# Fitting a minibinder to a helix-turn-helix protein

The surface covered by this binder lay mostly along the helices of its target, a helix-turn-helix DNA binding domain protein. Tryptophans and leucines formed a greasy patch there, bordered by polar side chains and an arginine-rich stretch near the C terminus.

Target sequence: MTDEERRMLDLAGERWNYPGNLEQMIRDEFGISLTRFWQIVNRLLDTREALEYSPQVVNRLRRLRTRRTS

The starting minibinder, 81 residues in four helices: SLTSLELYEQRIEKYFSGEERELKLKAVEFLVNEFGEFGAMYIISRYVSDDEEDPEKIKKQINKAYEEAMRLYKEYLKSNQ

Computed backbone of the complex, before any changes:
Amino acid sequence: MTDEERRMLDLAGERWNYPGNLEQMIRDEFGISLTRFWQIVNRLLDTREALEYSPQVVNRLRRLRTRRTS
Amino acid sequence: SLTSLELYEQRIEKYFSGEERELKLKAVEFLVNEFGEFGAMYIISRYVSDDEEDPEKIKKQINKAYEEAMRLYKEYLKSNQ
């Protein structure tokens, strides 16, 4: 897992009630769209490395995908 | 430049009309109200890409995102009973 991927996962854990600045920060820092950012993060969620790095973020985002993990 | 959410809404407006368009835009409004723009895009981006050019694939991706939004809306209604 790269340092850039760790930073992306950290940003994915930010409070979602602050949306405008986060998209611009992603474009400025990574040069990608918010859509591409979330596609990358969604693929990371299925890796052991991401779960080991940030289990609370990974488990929260996985839960929103399925609503079946309690 | 357009936000990722504005681009998604423009594609709904381009490829759907009438009641289908209105329902899909209302589903976006629900997602934004529940999760903010950043979180709404987490949900939408599972199904859509910003580099797809085939209209039939674009419509299919939007329909999948809409189905997920409706699933979340139904769960929201259950939680408020």

The binder's third helix lay across target Trp16, Leu34 and Trp38, while its fourth reached toward target Arg67. All structures and binding effects described here were computed, with none measured in an experiment. Each design was made from the best one so far, called the reference, and ranked against it.

## 1. F35Y/E68Y

Binder Phe35, in helix 2, rested on target Trp16, while Glu68, in helix 4, only grazed target Leu64 and Arg65. With tyrosine at both positions, the design ranked far worse. It could not be placed reliably on the target, so no contacts were available to show which mutation was responsible.

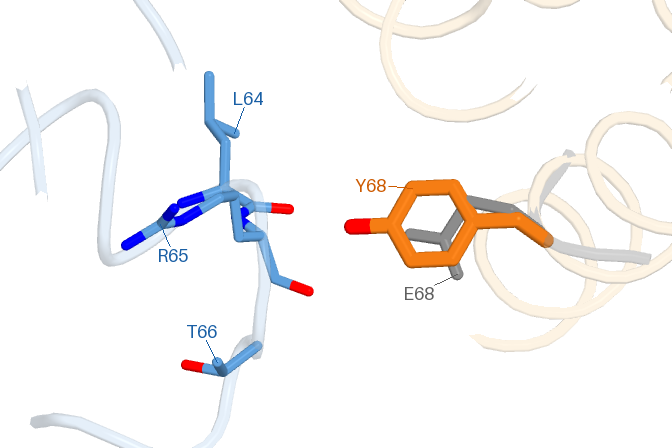
E68Y laid onto the earlier pose near target Leu64, Arg65 and Thr66, with the old side chain gray, the new one orange and target residues blue. Each close-up shows one of several predicted models, with close polar atoms joined by dashes; only those that persist from model to model count as bonds in the text.

## 2. E37N/F38R

In binder helix 3, Glu37 sat near the like-charged target Glu23. Its neighbor Phe38 filled a pocket lined by target Ala12, Trp16, Leu22, Ile26, Leu34, Phe37 and Trp38. The pair of mutations ranked far worse and left the binding mode uncertain. Burying a charged arginine among those nonpolar side chains was probably costly, although this design did not separate the two changes.

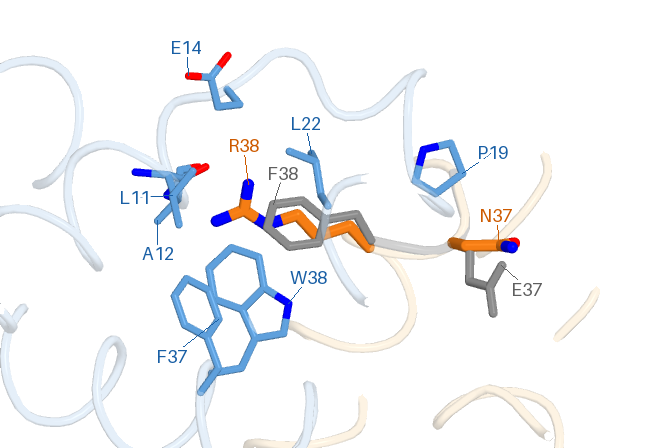
F38R and E37N overlaid on the earlier pose, with target residues including Leu22, Phe37 and Trp38.

## 3. E68Y

This time binder Glu68, at the fringe of target Leu64 and Arg65, became tyrosine alone. The result ranked far worse, again without a dependable pose. This mutation was therefore enough to upset the starting design, though the glutamate's faint contacts did not explain why.

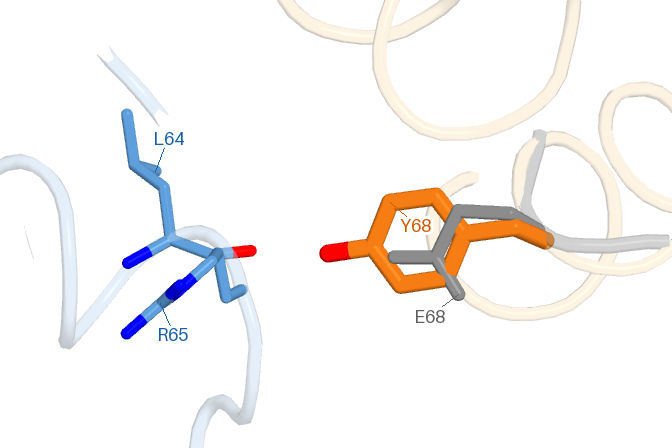
E68Y placed on the earlier pose beside target Leu64 and Arg65.

## 4. S4A

Binder Ser4, in helix 1, hydrogen-bonded to target Glu23 and to the backbone of target Leu34. Trimming it to alanine ranked far worse, and no convincing complex emerged. Alanine lacks only the hydroxyl, which suggests that this small polar group helped hold the binder in position.

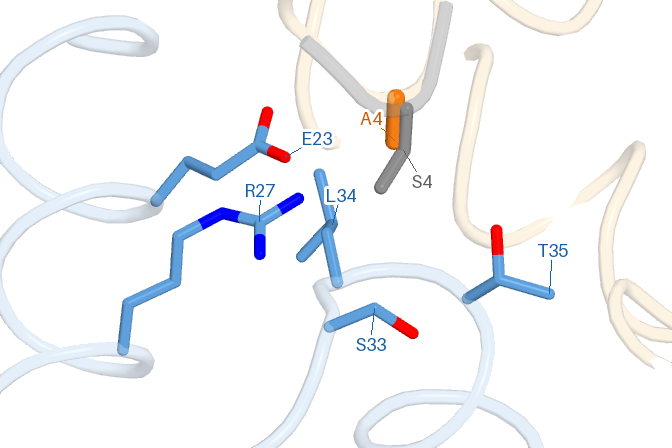
S4A superimposed on the earlier pose, with target residues including Glu23, Leu34 and Thr35.

## 5. R46K/E68K

Lysine replaced both binder Arg46, which lay against target Arg65 from helix 3, and Glu68, which brushed target Leu64 and Arg65. The design ranked far worse and had no trustworthy placement. Reversing a negative charge beside the target's arginines may have hurt, as may losing the broad, flat tip of Arg46.

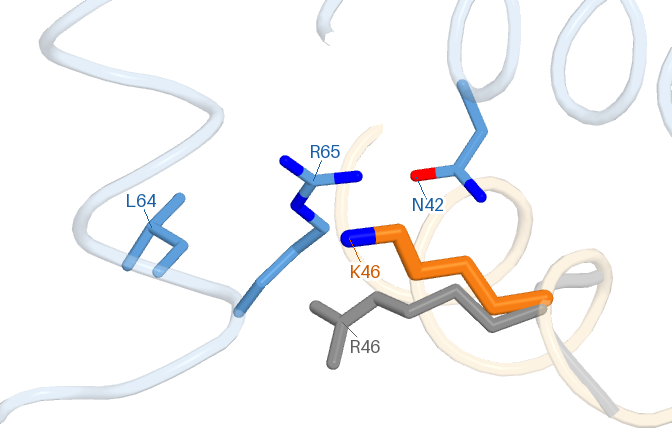
R46K laid onto the earlier pose near target Asn42, Leu64 and Arg65.

## 6. F35Y

Binder Phe35, the ring against target Trp16, gained a hydroxyl. This design ranked about the same, and the starting sequence remained the reference. Tyr35 kept the contact with Trp16 and also reached target Leu64, so there appeared to be room for a polar tip on the ring.

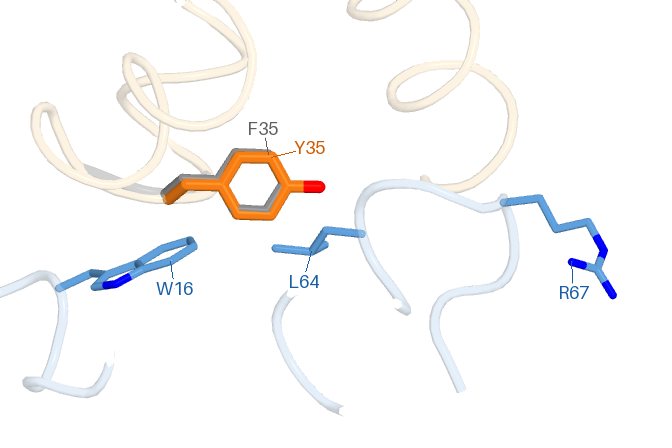
F35Y with target Trp16, Leu64 and Arg67.

## 7. E37N/S79K

Binder Glu37, close to target Glu23, became a neutral asparagine. Ser79, in helix 4 with no lasting target contact, became lysine. The design ranked better and became the reference.

Asn37 only skimmed target Leu34, Lys79 found no steady partner, and binder Arg71 now sat near the like-charged target Arg67. Relief of repulsion between the two glutamates was a plausible reason for the gain, but neither mutation was tested alone.

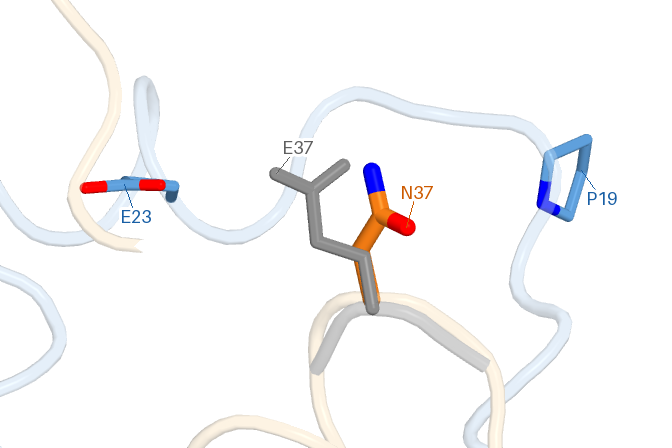
E37N near target Pro19 and Glu23.

## 8. F35L/F38L

Two binder rings became leucines: Phe35 on target Trp16, and Phe38 in the hydrophobic pocket. This combination ranked far worse than the new reference, with no reliable pose. Leucine is nonpolar too, so greasiness alone seemed insufficient, and at least one site probably needed the size or flat face of a ring.

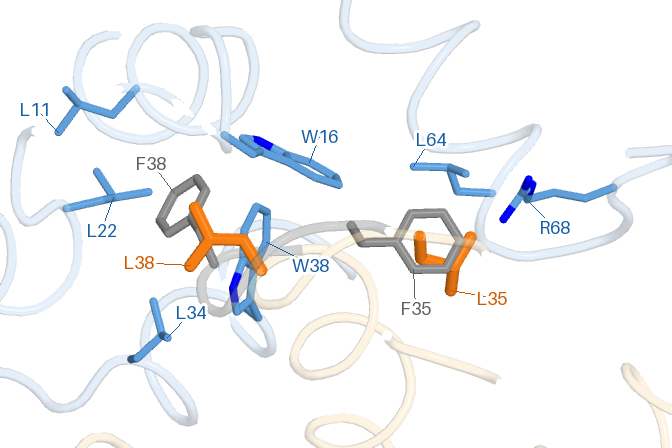
F38L and F35L among target residues including Trp16, Leu22, Leu34, Trp38 and Leu64.

## 9. Y42D/S45T

In binder helix 3, Tyr42 nestled against target Trp16, Trp38, Leu61 and Leu64 and hydrogen-bonded to the Leu61 backbone. Binder Ser45 touched target Thr35. Mutating both ranked far worse and left the complex poorly defined. A short, charged aspartate would be expected to suit that nonpolar surface badly, though threonine's extra methyl could have contributed.

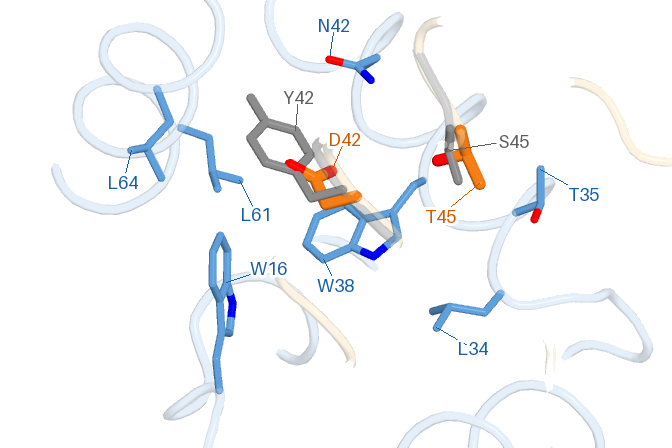
Y42D and S45T overlaid on the earlier pose, with target residues including Thr35, Trp38 and Leu61.

## 10. F35R

Arginine took the place of binder Phe35 against target Trp16, and the design ranked far worse. Arg35 gave up that packing and ended up near target Arg67. Binder Arg46 also lost a hydrogen bond to the backbone of target Leu64, although Tyr42 picked up target Arg65. Trading aromatic contact for charge repulsion was the likely cost.

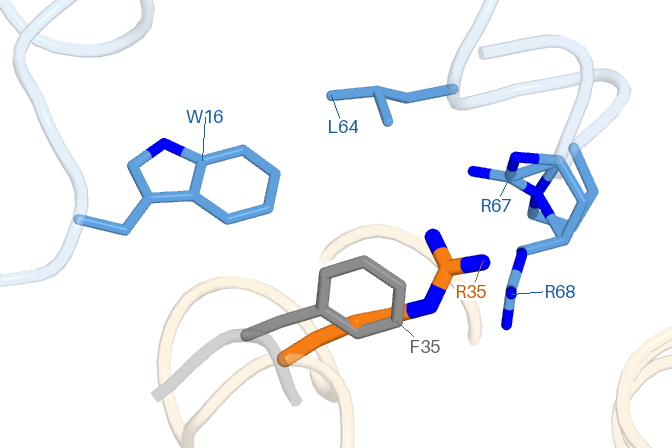
F35R with target Trp16, Leu64, Arg67 and Arg68.

## 11. L25K/Y42Q

Binder Leu25, in helix 2, had no consistent target contact, whereas Tyr42 lay among target Trp16, Trp38, Leu61 and Leu64. The double mutant ranked far worse and could not be positioned with confidence. Glutamine probably could not replace the ring's broad surface, and the lysine may also have disturbed the binder's own fold.

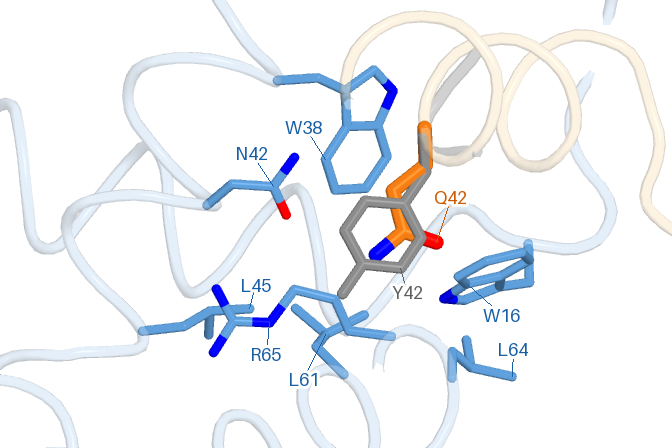
Y42Q amid target residues including Trp16, Trp38, Leu61 and Leu64.

## 12. E68Y

In the reference carrying E37N/S79K, binder Glu68 formed a salt bridge with target Arg67. Tyrosine here ranked better and was carried forward. Tyr68 leaned on target Arg65 and hydrogen-bonded to the backbones of Leu64 and Arg65, while binder Arg46 shifted its hydrogen bond from the target backbone at Leu64 to Arg65.

The same mutation had ranked far worse in design 3. These new contacts apparently paid off only with E37N/S79K present, although they did not reveal why the background mattered so much.

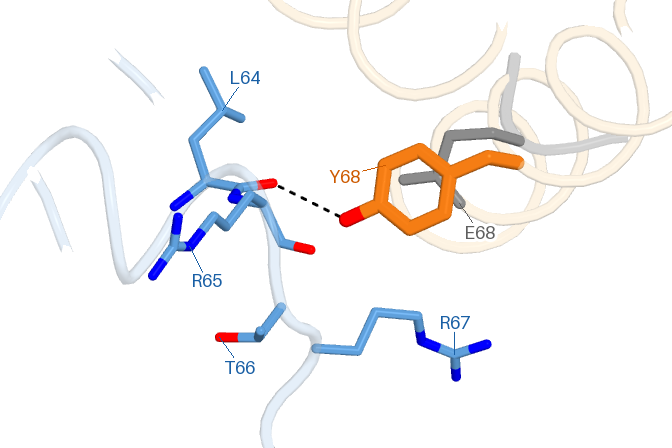
E68Y alongside target Leu64, Arg65, Thr66 and Arg67.

## 13. L2F/F38I

Binder Leu2, in the N-terminal loop, made glancing contact with target Arg27, and Phe38 occupied the hydrophobic pocket. With both replaced, the design ranked far worse. Phe2 made no steady contact. Ile38 retained target Trp16, Leu22 and Trp38 but lost Ala12, Ile26, Leu34 and Phe37. An underfilled pocket was the likeliest explanation, though F38I was not tested separately.

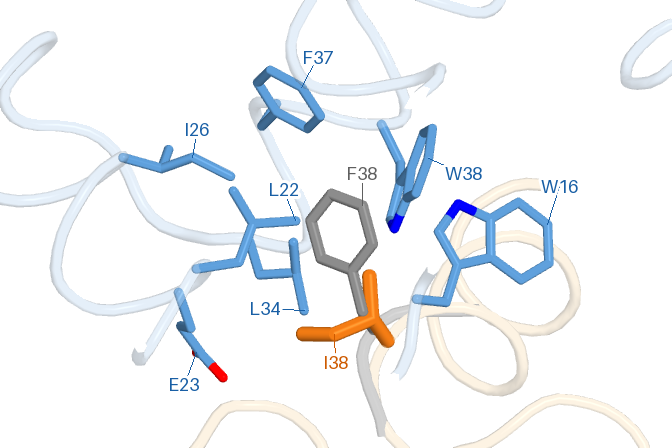
F38I with target residues including Trp16, Leu22, Ile26, Phe37 and Trp38.

## 14. F35Y/R71T

Binder Phe35 now touched both target Trp16 and Leu64, while Arg71, in helix 4, scarcely met target Arg67. This pair of mutations ranked better and gave a new reference.

Tyr35 kept the same partners, Thr71 settled against target Arg67, Arg68 and Thr69, and binder Ser4 gained a hydrogen bond to the backbone of target Leu34. A small, neutral threonine may have let the target's positive tail lie closer. That would fit the unchanged ranking for F35Y in design 6, but the background differed, so either mutation could have contributed.

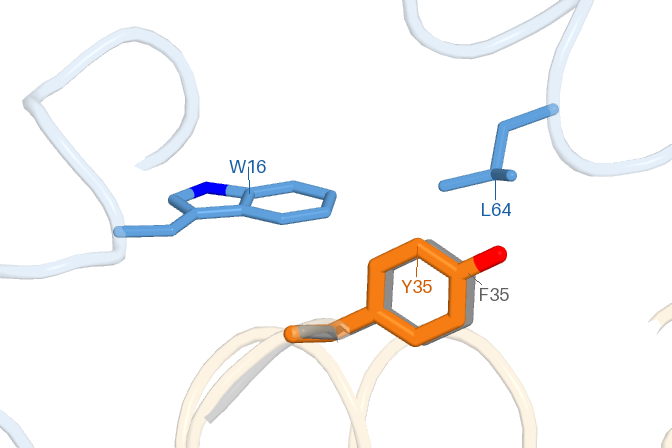
F35Y next to target Trp16 and Leu64.

## 15. K74L

Binder Lys74, in helix 4, rested against target Thr69. Leucine there ranked about level with the reference and was not kept. Leu74 still met Thr69, and binder Asp50 gained a hydrogen bond to target Thr35. The contact at position 74 seemed to rely on a stretch of hydrocarbon, which both side chains offer.

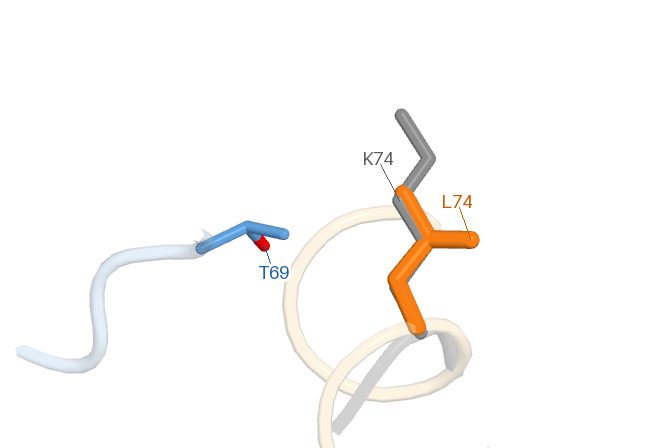
K74L beside target Thr69.

## 16. F38Y/K78A

Binder Phe38 sat in its nonpolar pocket, and Lys78, in helix 4, hydrogen-bonded to the side chain and backbone of target Ser70. Changing the two ranked worse.

Tyr38 still met target Trp16, Leu22 and Leu34 and kept its backbone hydrogen bond to Trp38, but lost the rest of the pocket packing. Ala78 had no stable partner, and binder Ser4 lost its bond to target Leu34. Either a poorly accommodated hydroxyl or the released target tail could explain the drop.

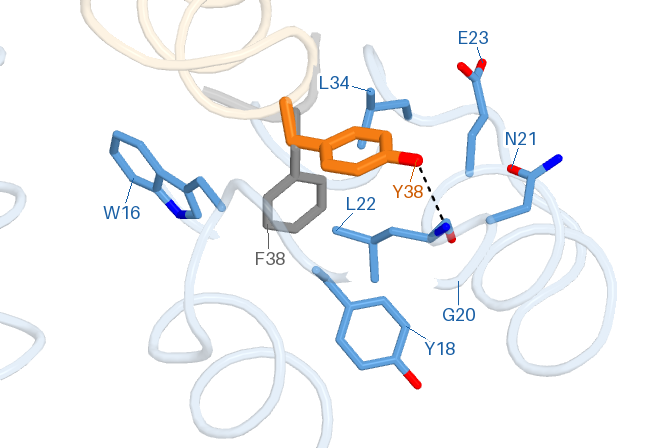
F38Y with target residues including Trp16, Leu22, Glu23 and Leu34.

## 17. Y42N

Binder Tyr42 spanned target Trp16, Trp38, Leu45, Leu61 and Leu64, with a hydrogen bond to the Leu61 backbone. Asparagine in its place ranked far worse. The new side chain reached only target Trp38. Binder Tyr35 and Ile43 also lost target Leu64, and Tyr68 lost its bond to target Arg65, suggesting that the ring at position 42 supported neighboring contacts as well as its own.

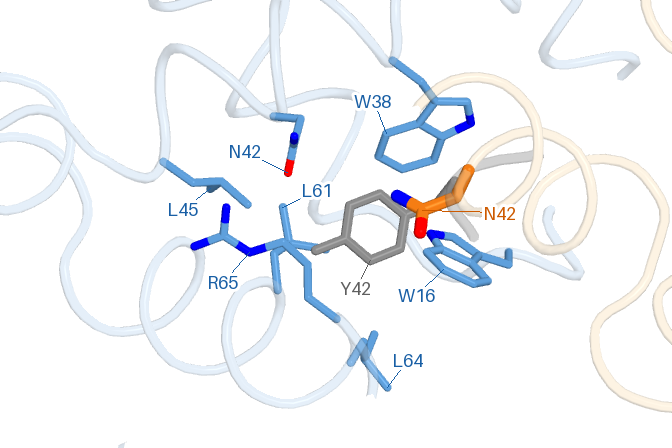
Y42N among target residues including Trp16, Trp38, Leu45, Leu61 and Leu64.

## 18. G39F/Y42F

Phenylalanine replaced both binder Gly39, which lightly touched target Trp16 from helix 3, and Tyr42, which bonded to the backbone of target Leu61. The design ranked far worse.

Phe39 pressed against target Trp38 and Leu61. Phe42 still packed broadly, adding target Asn42 and Arg65, but lost Trp16 and the hydrogen bond. Binder Ser4, Tyr35 and Phe38 lost interactions with target Leu34, Trp16 and Ala12, respectively. Extra bulk may have shifted the helix, an effect that could not be separated from the missing hydroxyl.

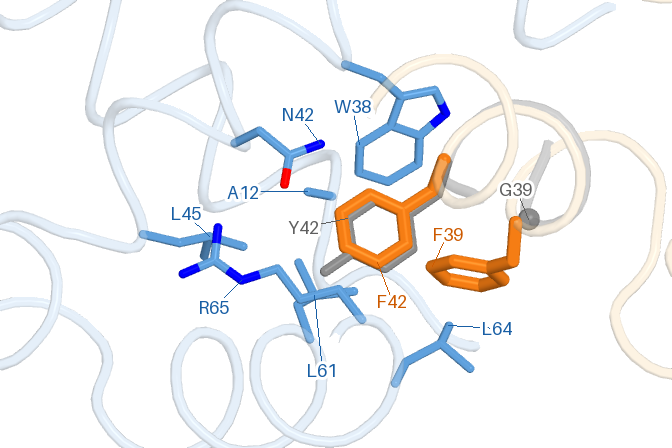
Y42F and G39F with target residues including Trp38, Asn42, Leu61 and Arg65.

## What this target wants from a binder

Design 14 was the best overall. It carried F35Y/E37N/E68Y/R71T/S79K, ranked far better than the start and had a confidently predicted interface.

Final sequence: SLTSLELYEQRIEKYFSGEERELKLKAVEFLVNEYGNFGAMYIISRYVSDDEEDPEKIKKQINKAYEYAMTLYKEYLKKNQ

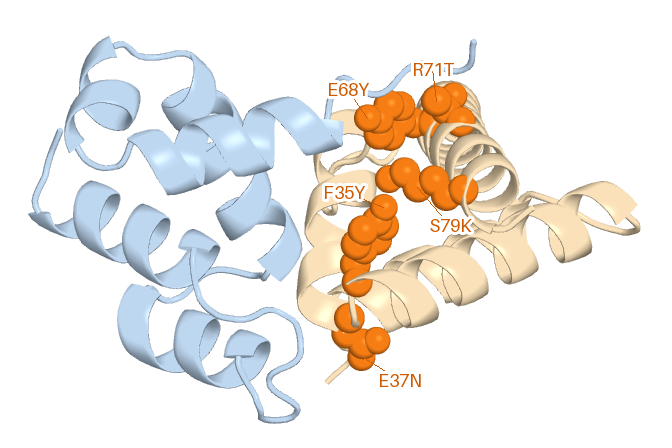
The final complex, with the target pale blue, the binder pale orange and side chains that differ from the start as orange spheres.

The predictions favored an aromatic core on the binder. Phe38 filled the pocket around target Leu22, Ile26 and Trp38, Tyr42 combined hydrophobic packing with a hydrogen bond to target Leu61, and phenylalanine or tyrosine at position 35 covered target Trp16. Every design with a smaller or charged residue at these sites ranked far worse, although many carried a second mutation.

Around that core, the predictions favored keeping the hydroxyl of binder Ser4. Neutral residues at binder positions 37 and 71, where like charges had faced target Glu23 and Arg67, each arrived in a better-ranked pair of mutations. Binder Tyr68 suited the target backbone from Leu64 to Arg67, but was favored only once E37N/S79K was present. For predicted binding, the things to avoid were shrinking the core rings, placing charge in the hydrophobic patch and, more tentatively, crowding position 39 or setting like charges face to face.